# Antibody Fv design against a RelE/StbE family toxin

An arginine sits on a helix rich in basic residues, just past the end of a strand, in the target: a type II toxin-antitoxin mRNA interferase toxin (RelE/StbE family) from a Patescibacteria bacterium. All structures and outcomes here come from computational prediction, not from an assay.

Target sequence: MSYKLYLTRRVHKDLRSIPKDTKKHINKAISNLHGNPLPHNSKKIQNIDDYYRIRIRNYRIIYHFKKQIVTITIVKIQHRKDVYKNFP

Starting Fv: VH: DVQLVESGGGLVQPGGSRKLSCAASGFTFSKYDMHWVRQAPEKGLEWVAYISYDGDDKYYADTVKGRFTISRDNPKNTLFLQMTSLRSEDTAMYYCAREEFLDDPDDDFLDVWGAGTTVTVSS VL: DIQLTQSPASLAVSLGQRVTISCRASESVRALHVNYLQWYQQKPGQPPKLLIYAASNLASGVPARFSGSGSGTDFSLNIHPVEEDDIAMYFCQQTLKYPLTFGGGTKLEIK

Predicted starting complex, target first:
């Protein structure tokens, strides 16, 4: 089964700040969801139905997937790094 | 003191061209994503086009793709809509609108609108 | 494309009454915990003005008699008590996906 992919407006904005080389890897990982919506590196997000995440380098790709729905929606790309979780 | 002022509307023949301008003042224009939204007489609102704060990303409604081009001149605080191959269906009041800041998903809305400029396409 | 269907298309009410305007989306406008759904007011001869963002947040300077509710595909704008100043068109808008879309509008009149 082949799913349609959609990137939300939020994701288009998230991609602006991502380095070109990393963006290439992210786009490839998103594209692969087309034929394999639950790859080995995907995890279900707790406490919210039908959301999953994939790690690519220092980023998490969050997407909505439900078997009965023909479209996979990429909803957020976030940096995994807790930059400056330091104390004074 | 935040203000958007559209200009460049008027009467145009079908198949003609027109460039709309939107002058921004009272805020740092180059930090805001911008939109064009139109409203035909006695009809609702239709989103037309989007441009990112730096001009690198542009999106269009299917009804105007290939015919309209959104652009911006950040040093001059001006947003543009170049319209070509105009049709009677393009007759509308055209509004420019500012999208709120990028850093908060709850701010994904049009908070400042201009008064609009009218484009009339008649044969 | 996400279609937004507003109801009713128009209504007339007495001053002081409650108005509820419905907006239904053809697919969810929620991603994670955020509903990408706004409400705008457009008075005669004026551009639209933001009332509510993210379904339920009141925009700055908007009177507390306006409120928004709903999630996913079903949303409501409430006005109570209705005042003379509320004569306008009301539009919902989604900003989750391109193209951005508006509802068809609801005309509010005072009897």
């Amino acid at each position: 089964m082949s799913y349609k992919l959609y990137l939300t407006r939020r994701v288009h904005k998230d991609l602006r700040s991502i380095p070109k080389d990393t963006k290439k890897h992210i786009n490839k990982a998103i594209s692969n969801l087309h034929g394999n919506p639950l790859p080995h590196n995907s995890k279900k997000i707790q406490n919210i139905d039908d959301y999953y995440r994939i790690r690519i380098r220092n980023y998490r790709i969050i997407y909505h997937f439900k078997k009965q729905i023909v479209t996979i929606t990429i909803v957020k790309i976030q940096h995994r790094k807790d930059v400056y979780k330091n104390f004074p | 003191d935040v203000q958007l002022v559209e200009s460049g509307g008027g009467l145009v023949q079908p198949g003609g061209s027109r460039k709309l301008s939107c002058a921004a003042s009272g805020f740092t224009f180059s930090k805001y994503d911008m939109h064009w939204v139109r409203q035909a007489p006695e009809k609702g609102l239709e989103w037309v086009a989007y441009i990112s704060y730096d001009g690198d990303d542009k999106y269009y409604a299917d009804t105007v793709k290939g015919r309209f081009t959104i652009s911006r001149d950040n040093p001059k605080n001006t947003l543009f809509l170049q319209m070509t191959s105009l049709r009677s269906e393009d007759t509308a009041m055209y509004y420019c609108a500012r999208e709120e800041f990028l850093d908060d998903p709850d701010d994904d809305f049009l908070d400042v609108w201009g008064a609009g400029t009218t484009v009339t396409v008649s044969s | 494309d996400i279609q937004l269907t507003q109801s009713p298309a128009s209504l007339a009410v007495s001053l002081g009454q409650r108005v509820t305007i419905s907006c239904r989306a053809s697919e969810s406008v929620r991603a994670l915990h955020v509903n990408y759904l706004q409400w705008y007011q457009q008075k005669p001869g004026q551009p639209p003005k933001l009332l509510i963002y993210a379904a339920s947040n009141l925009a700055s300077g908007v009177p507390a008699r306006f409120s928004g509710s709903g999630s996913g595909t079903d949303f409501s704008l409430n006005i109570h008590p209705v005042e003379e100043d509320d004569i306008a068109m009301y539009f919902c808008q989604q900003t989750l996906k391109y193209p951005l879309t508006f509802g068809g509008g609801t005309k509010l009149e005072i009897k």

Numbering is sequential along each chain. The arginine, target R9, initially meets both antibody chains. The heavy chain also faces target H12, K13 and R16, while the light chain covers target Y6, T8 and a patch around I48, Y51 and V75. Each candidate is compared with the baseline, the best design so far.

1. Heavy-chain D107A removes a CDR-H3 carboxylate that has no stable target contact. In a word, predicted binding is better, and the candidate becomes the baseline. A107 makes no lasting contact either, but heavy-chain D103 gains a salt bridge to target R10, while contacts with target H12 recede. The benefit is probably indirect, perhaps from less repulsion within this acidic loop.

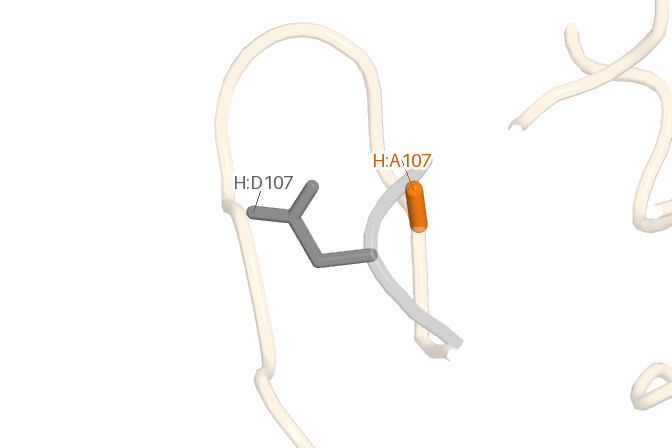
Heavy-chain D107A, with no target residue close enough to draw; close-ups show old side chains in gray, new ones in orange and target residues in blue. The close-ups each come from a single predicted structure, whose polar contacts are dashed; a bond that most other predictions lack is treated as absent in the text.

2. Light-chain L96S/Y98P alters CDR-L3. L96 rests against target T8 and forms a backbone hydrogen bond with R9, while Y98 hydrogen-bonds to target Y6 and R9. The computed binding call is greatly weakened, and the baseline stays. No reliable complex emerges. Serine offers less nonpolar surface, and proline lacks a backbone NH and a polar side chain, so either could disrupt the loop's fit.

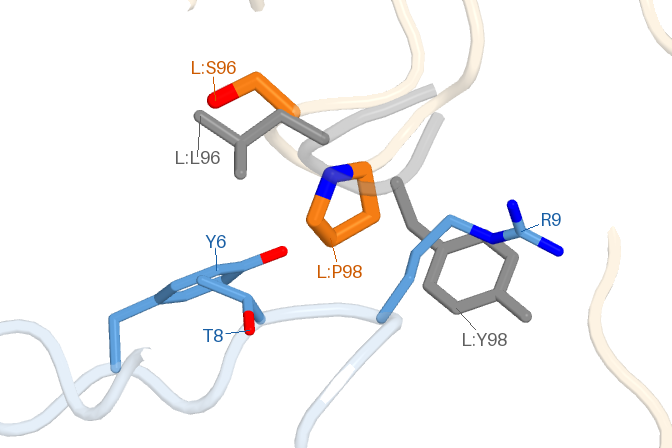
Light-chain L96S/Y98P overlaid on the earlier pose, with target Y6, T8 and R9.

3. Heavy-chain S52I/E99F replaces a serine that grazes target R16 and a glutamate salt-bridged to target R9 and K13. With these mutations, the Fv is predicted to bind far more loosely, and they are dropped. Its position on the target is uncertain. Losing the counter-charge is the likelier cause, although S52I may contribute.

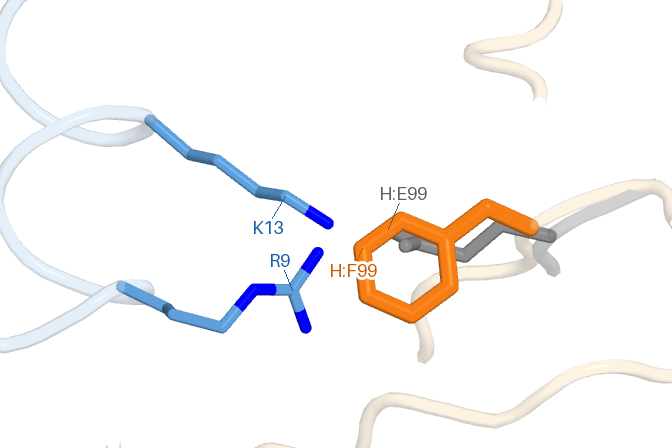
Heavy-chain E99F overlaid on the earlier pose, with target R9 and K13.

4. Heavy-chain Y50L/Y59V removes CDR-H2 tyrosines: Y50 hydrogen-bonds to target R16, and Y59 lightly contacts target H12. With the pair applied, binding is expected to be reduced, so the baseline stands. L50 only brushes target R9 and R16, and V59 has no lasting contact. Heavy-chain D57 picks up R16, but heavy-chain Y53 loses it. The shorter, nonpolar side chains probably suit this charged face poorly.

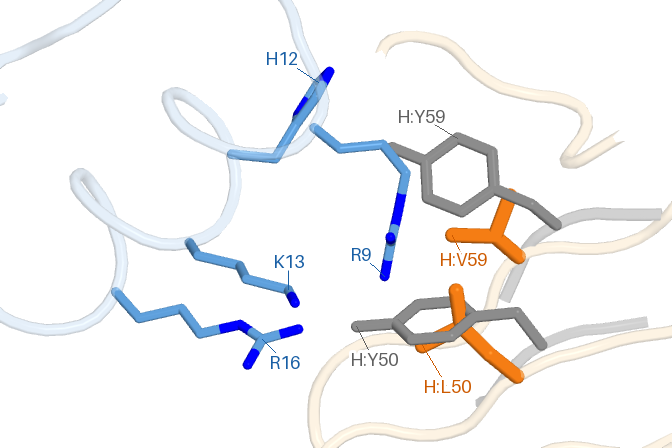
Heavy-chain Y50L/Y59V with target R9, H12, K13 and R16.

5. Heavy-chain Y50E changes the same partner of target R16 on its own. Benchmarked against the baseline, it ranks about equally for predicted binding and is not retained. E50 forms salt bridges with target R9 and K13, and heavy-chain D57 pairs with R16. However, heavy-chain D103 and D108 lose their bridges to target R10 and K13, respectively. The added acid seems mainly to redistribute charge pairs.

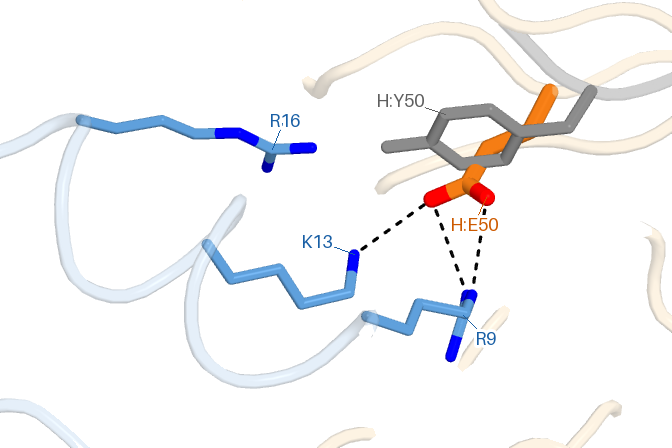
Heavy-chain Y50E with target R9, K13 and R16.

6. Light-chain H33G removes a CDR-L1 side chain lying against target I48. The predicted result is worse, and H33 stays. Glycine makes no stable contact, and neighboring light-chain L32 also loses I48. The histidine probably both covers this hydrophobic residue and steadies the loop.

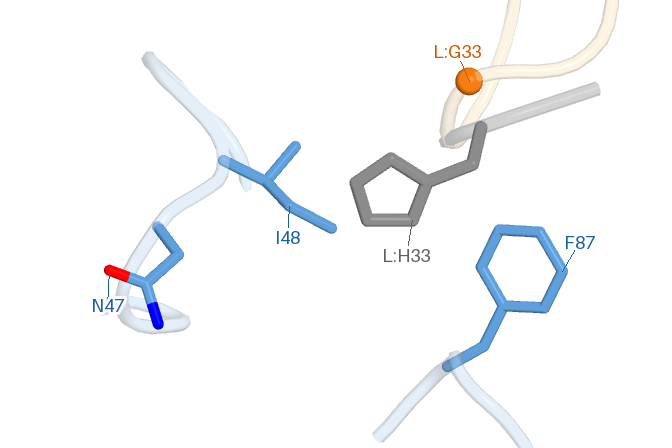
Light-chain H33G with target N47, I48 and F87.

7. Heavy-chain F101Q with light-chain K97Y replaces a phenylalanine lying against target R10 and K13 and a lysine touching target Y6. Computed binding is weakened, and neither mutation is kept. Y97 reaches target L7, T8 and T73, but Q101 only skims K13. The heavy-chain D103 bridge to R10 and the light-chain Y98 backbone bond to Y6 disappear. Lost nonpolar contact at heavy-chain 101 or added bulk at light-chain 97 could be responsible.

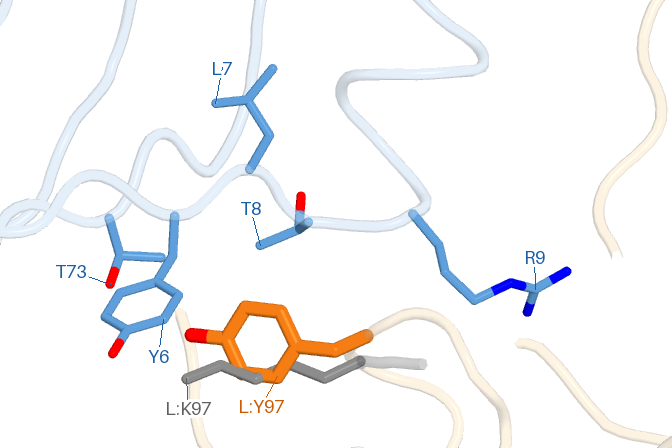
Light-chain K97Y with target Y6, L7, T8, R9 and T73.

8. Heavy-chain E99W with light-chain L32K changes the glutamate paired with target R9 and K13 and the leucine nestled among target I48, Y51, I62 and V75. This variant is predicted to bind much more loosely and is discarded. The complex cannot be modelled with confidence. Both changes look unfavorable: one removes an acid from a basic site, and the other puts a charge in a hydrophobic patch.

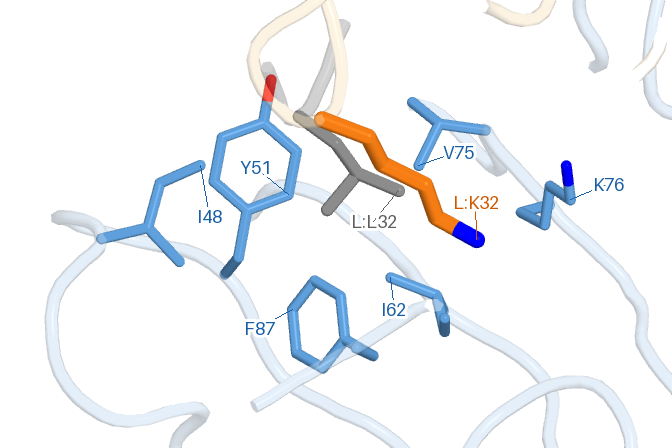
Light-chain L32K overlaid on the earlier pose, with target I48, Y51, I62, V75, K76 and F87.

9. Heavy-chain H35K/L102M alters residues in marginal contact with target R9 and R10, respectively. With both applied, expected binding is sharply reduced, and the baseline stands. No dependable pose results. The slight original contacts do not explain this, though a lysine near R9 might repel it or compete for nearby acids.

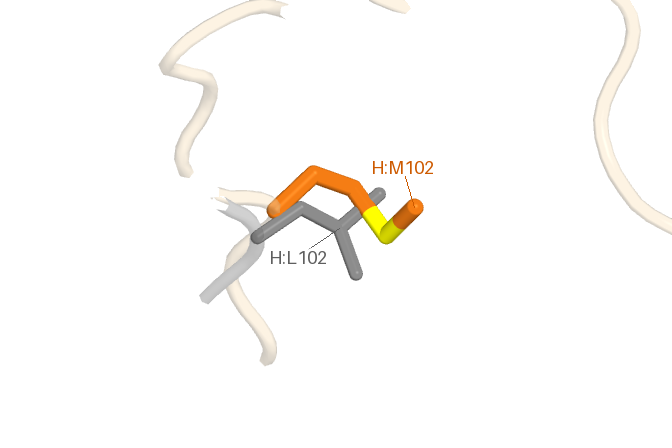
Heavy-chain L102M overlaid on the earlier pose, with no target residue close enough to draw.

10. Light-chain L100Q replaces a leucine that lies against target R9. The candidate ranks far below the baseline for predicted binding and is set aside. Its placement on the target is unreliable. This lone mutation suggests that R9 needs a snug nonpolar surface beside it as well as counter-charges.

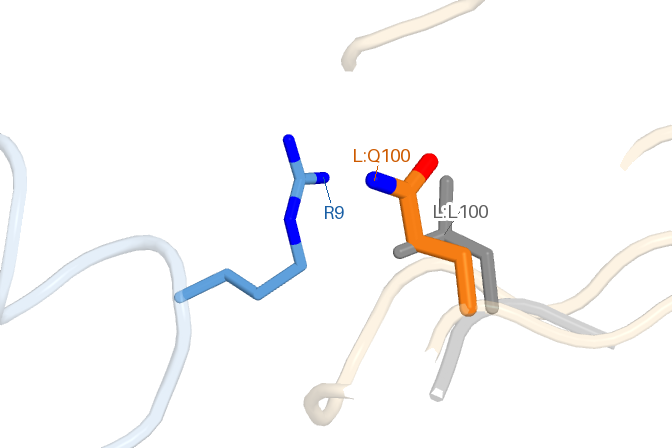
Light-chain L100Q with target R9.

11. Heavy-chain D103E with light-chain K97L lengthens the acid paired with target R10 and replaces the lysine touching target Y6. The predicted verdict is better, and both mutations enter the baseline. L97 rests on target T8, and heavy-chain Y59 and light-chain Y98 regain target H12, although E103 has no stable contact. Removing a positive charge near a basic target plausibly helps, but the two effects are not separated.

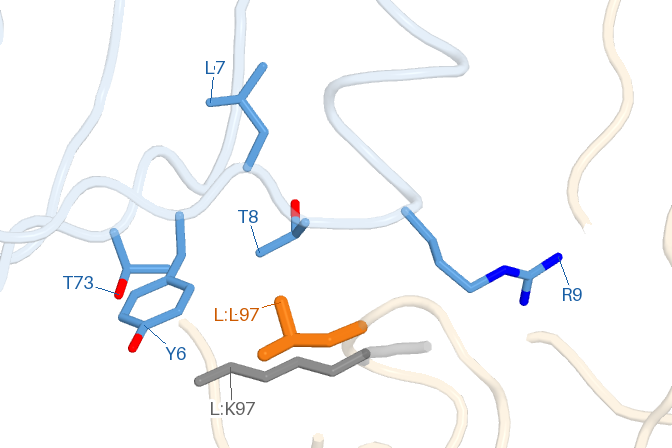
Light-chain K97L with target Y6, L7, T8, R9 and T73.

12. Heavy-chain F101I with light-chain Y98N changes a phenylalanine now only grazing target R10 and K13, and a tyrosine that hydrogen-bonds to target R9 and touches H12. The computed call is improved, making this the baseline. I101 settles against K13, while N98 gives up H12 but keeps the R9 contact and hydrogen bond. Heavy-chain E103 now bridges to R10, and heavy-chain Y53 returns to target R16. The smaller side chains may let the helix seat more closely, though neither is tested alone.

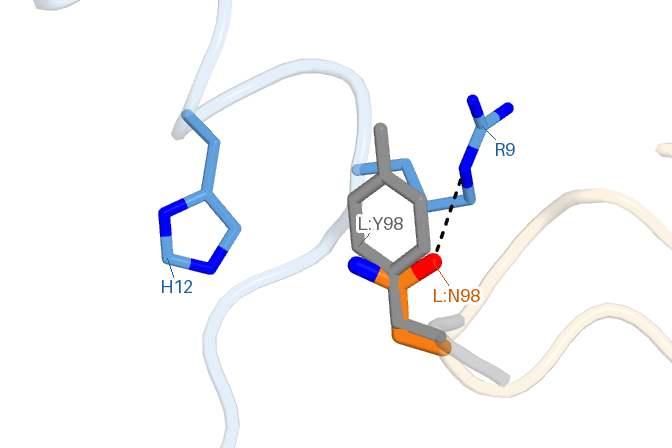
Light-chain Y98N with target R9 and H12.

13. Light-chain L96Y/L100Y enlarges the leucine that meets target T8 and the R9 backbone, and the one flanking the R9 side chain. With these tyrosines, the Fv is predicted to bind far more loosely, so the leucines stay. No trustworthy arrangement is found. The rings probably crowd the space around R9.

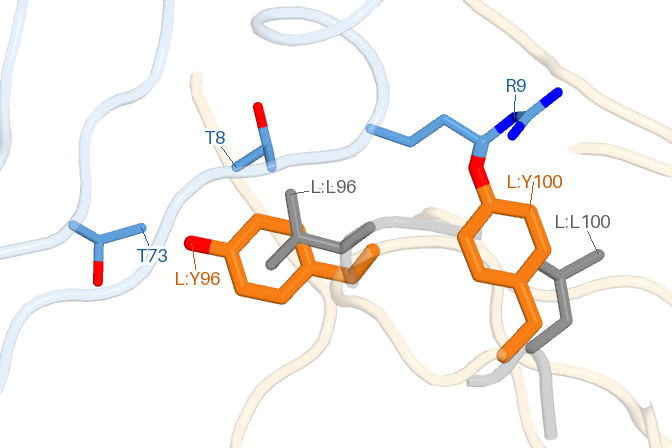
Light-chain L96Y/L100Y with target T8, R9 and T73.

14. Heavy-chain I101F/P105E replaces the isoleucine against target K13 and a proline with no stable target contact. Expected binding is roughly maintained, and the baseline is kept. F101 lies against target R10, while E105 finds no partner. Heavy-chain E103 loses its R10 bridge as heavy-chain D57 gains one to target R16. These exchanges may cancel, and either hydrophobic residue appears workable at 101.

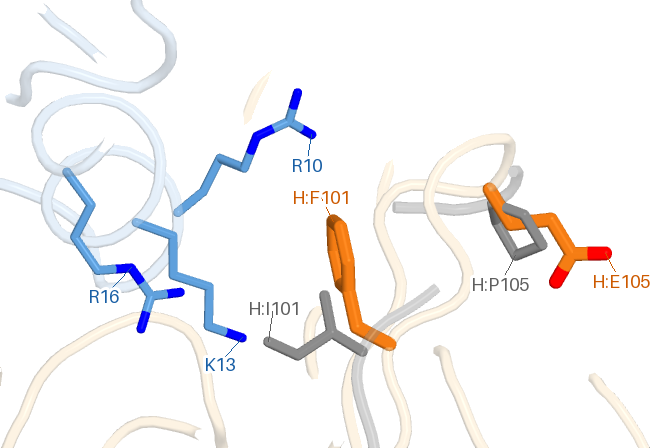
Heavy-chain I101F/P105E with target R10, K13 and R16.

15. Heavy-chain D33F/Y50K replaces an aspartate salt-bridged to target K13 and R16 and the tyrosine hydrogen-bonded to R16. The candidate ranks far lower for predicted binding and is not adopted. The binding pose is unresolved. Removing an acid while adding a lysine probably sets the Fv against the helix's positive charge.

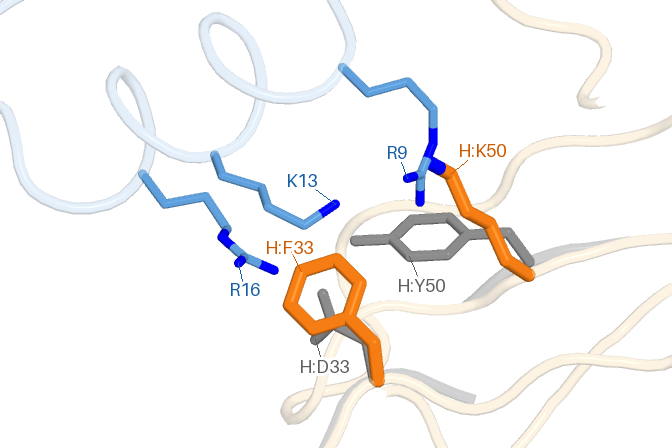
Heavy-chain D33F/Y50K overlaid on the earlier pose, with target R9, K13 and R16.

The best design is candidate 12, carrying heavy-chain F101I/D103E/D107A and light-chain K97L/Y98N. Its interface is modelled with confidence, and its predicted binding is far better than that of the starting Fv.

Final Fv: VH: DVQLVESGGGLVQPGGSRKLSCAASGFTFSKYDMHWVRQAPEKGLEWVAYISYDGDDKYYADTVKGRFTISRDNPKNTLFLQMTSLRSEDTAMYYCAREEILEDPDADFLDVWGAGTTVTVSS VL: DIQLTQSPASLAVSLGQRVTISCRASESVRALHVNYLQWYQQKPGQPPKLLIYAASNLASGVPARFSGSGSGTDFSLNIHPVEEDDIAMYFCQQTLLNPLTFGGGTKLEIK

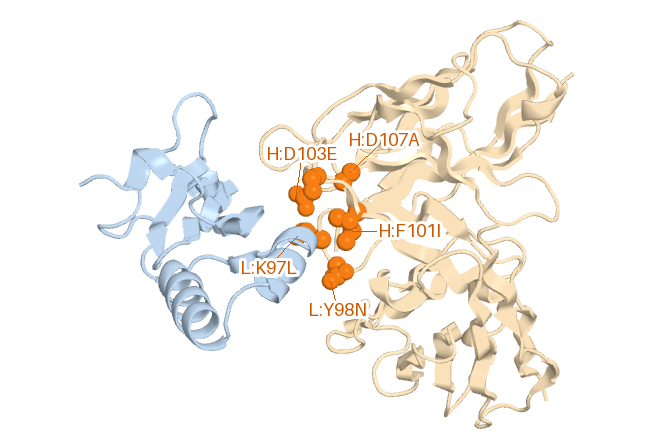
The final complex, with the target in pale blue, the Fv in pale orange and side chains that differ from the start as orange spheres.

For this target, the predictions favor well-placed acids facing the basic helix: heavy-chain D33 for target K13 and R16, E99 for R9 and K13, D108 for R9, and E103 and D106 for R10. Heavy-chain 50 suits tyrosine or glutamate, heavy-chain 101 suits a hydrophobic residue, and heavy-chain Y53 and Y59 cover target R16 and H12.

On the light chain, they favor leucines at 96, 97 and 100 around target T8 and R9, a hydrogen-bonding side chain at 98, and L32 and H33 over the target I48 patch. They argue against polar or bulky replacements for light-chain L96 and L100, aromatics in place of heavy-chain D33 or E99, and new lysines at the interface, although most of that evidence comes from paired mutations. Extra acids bring no clear predicted gain, so placement appears to matter more than total charge.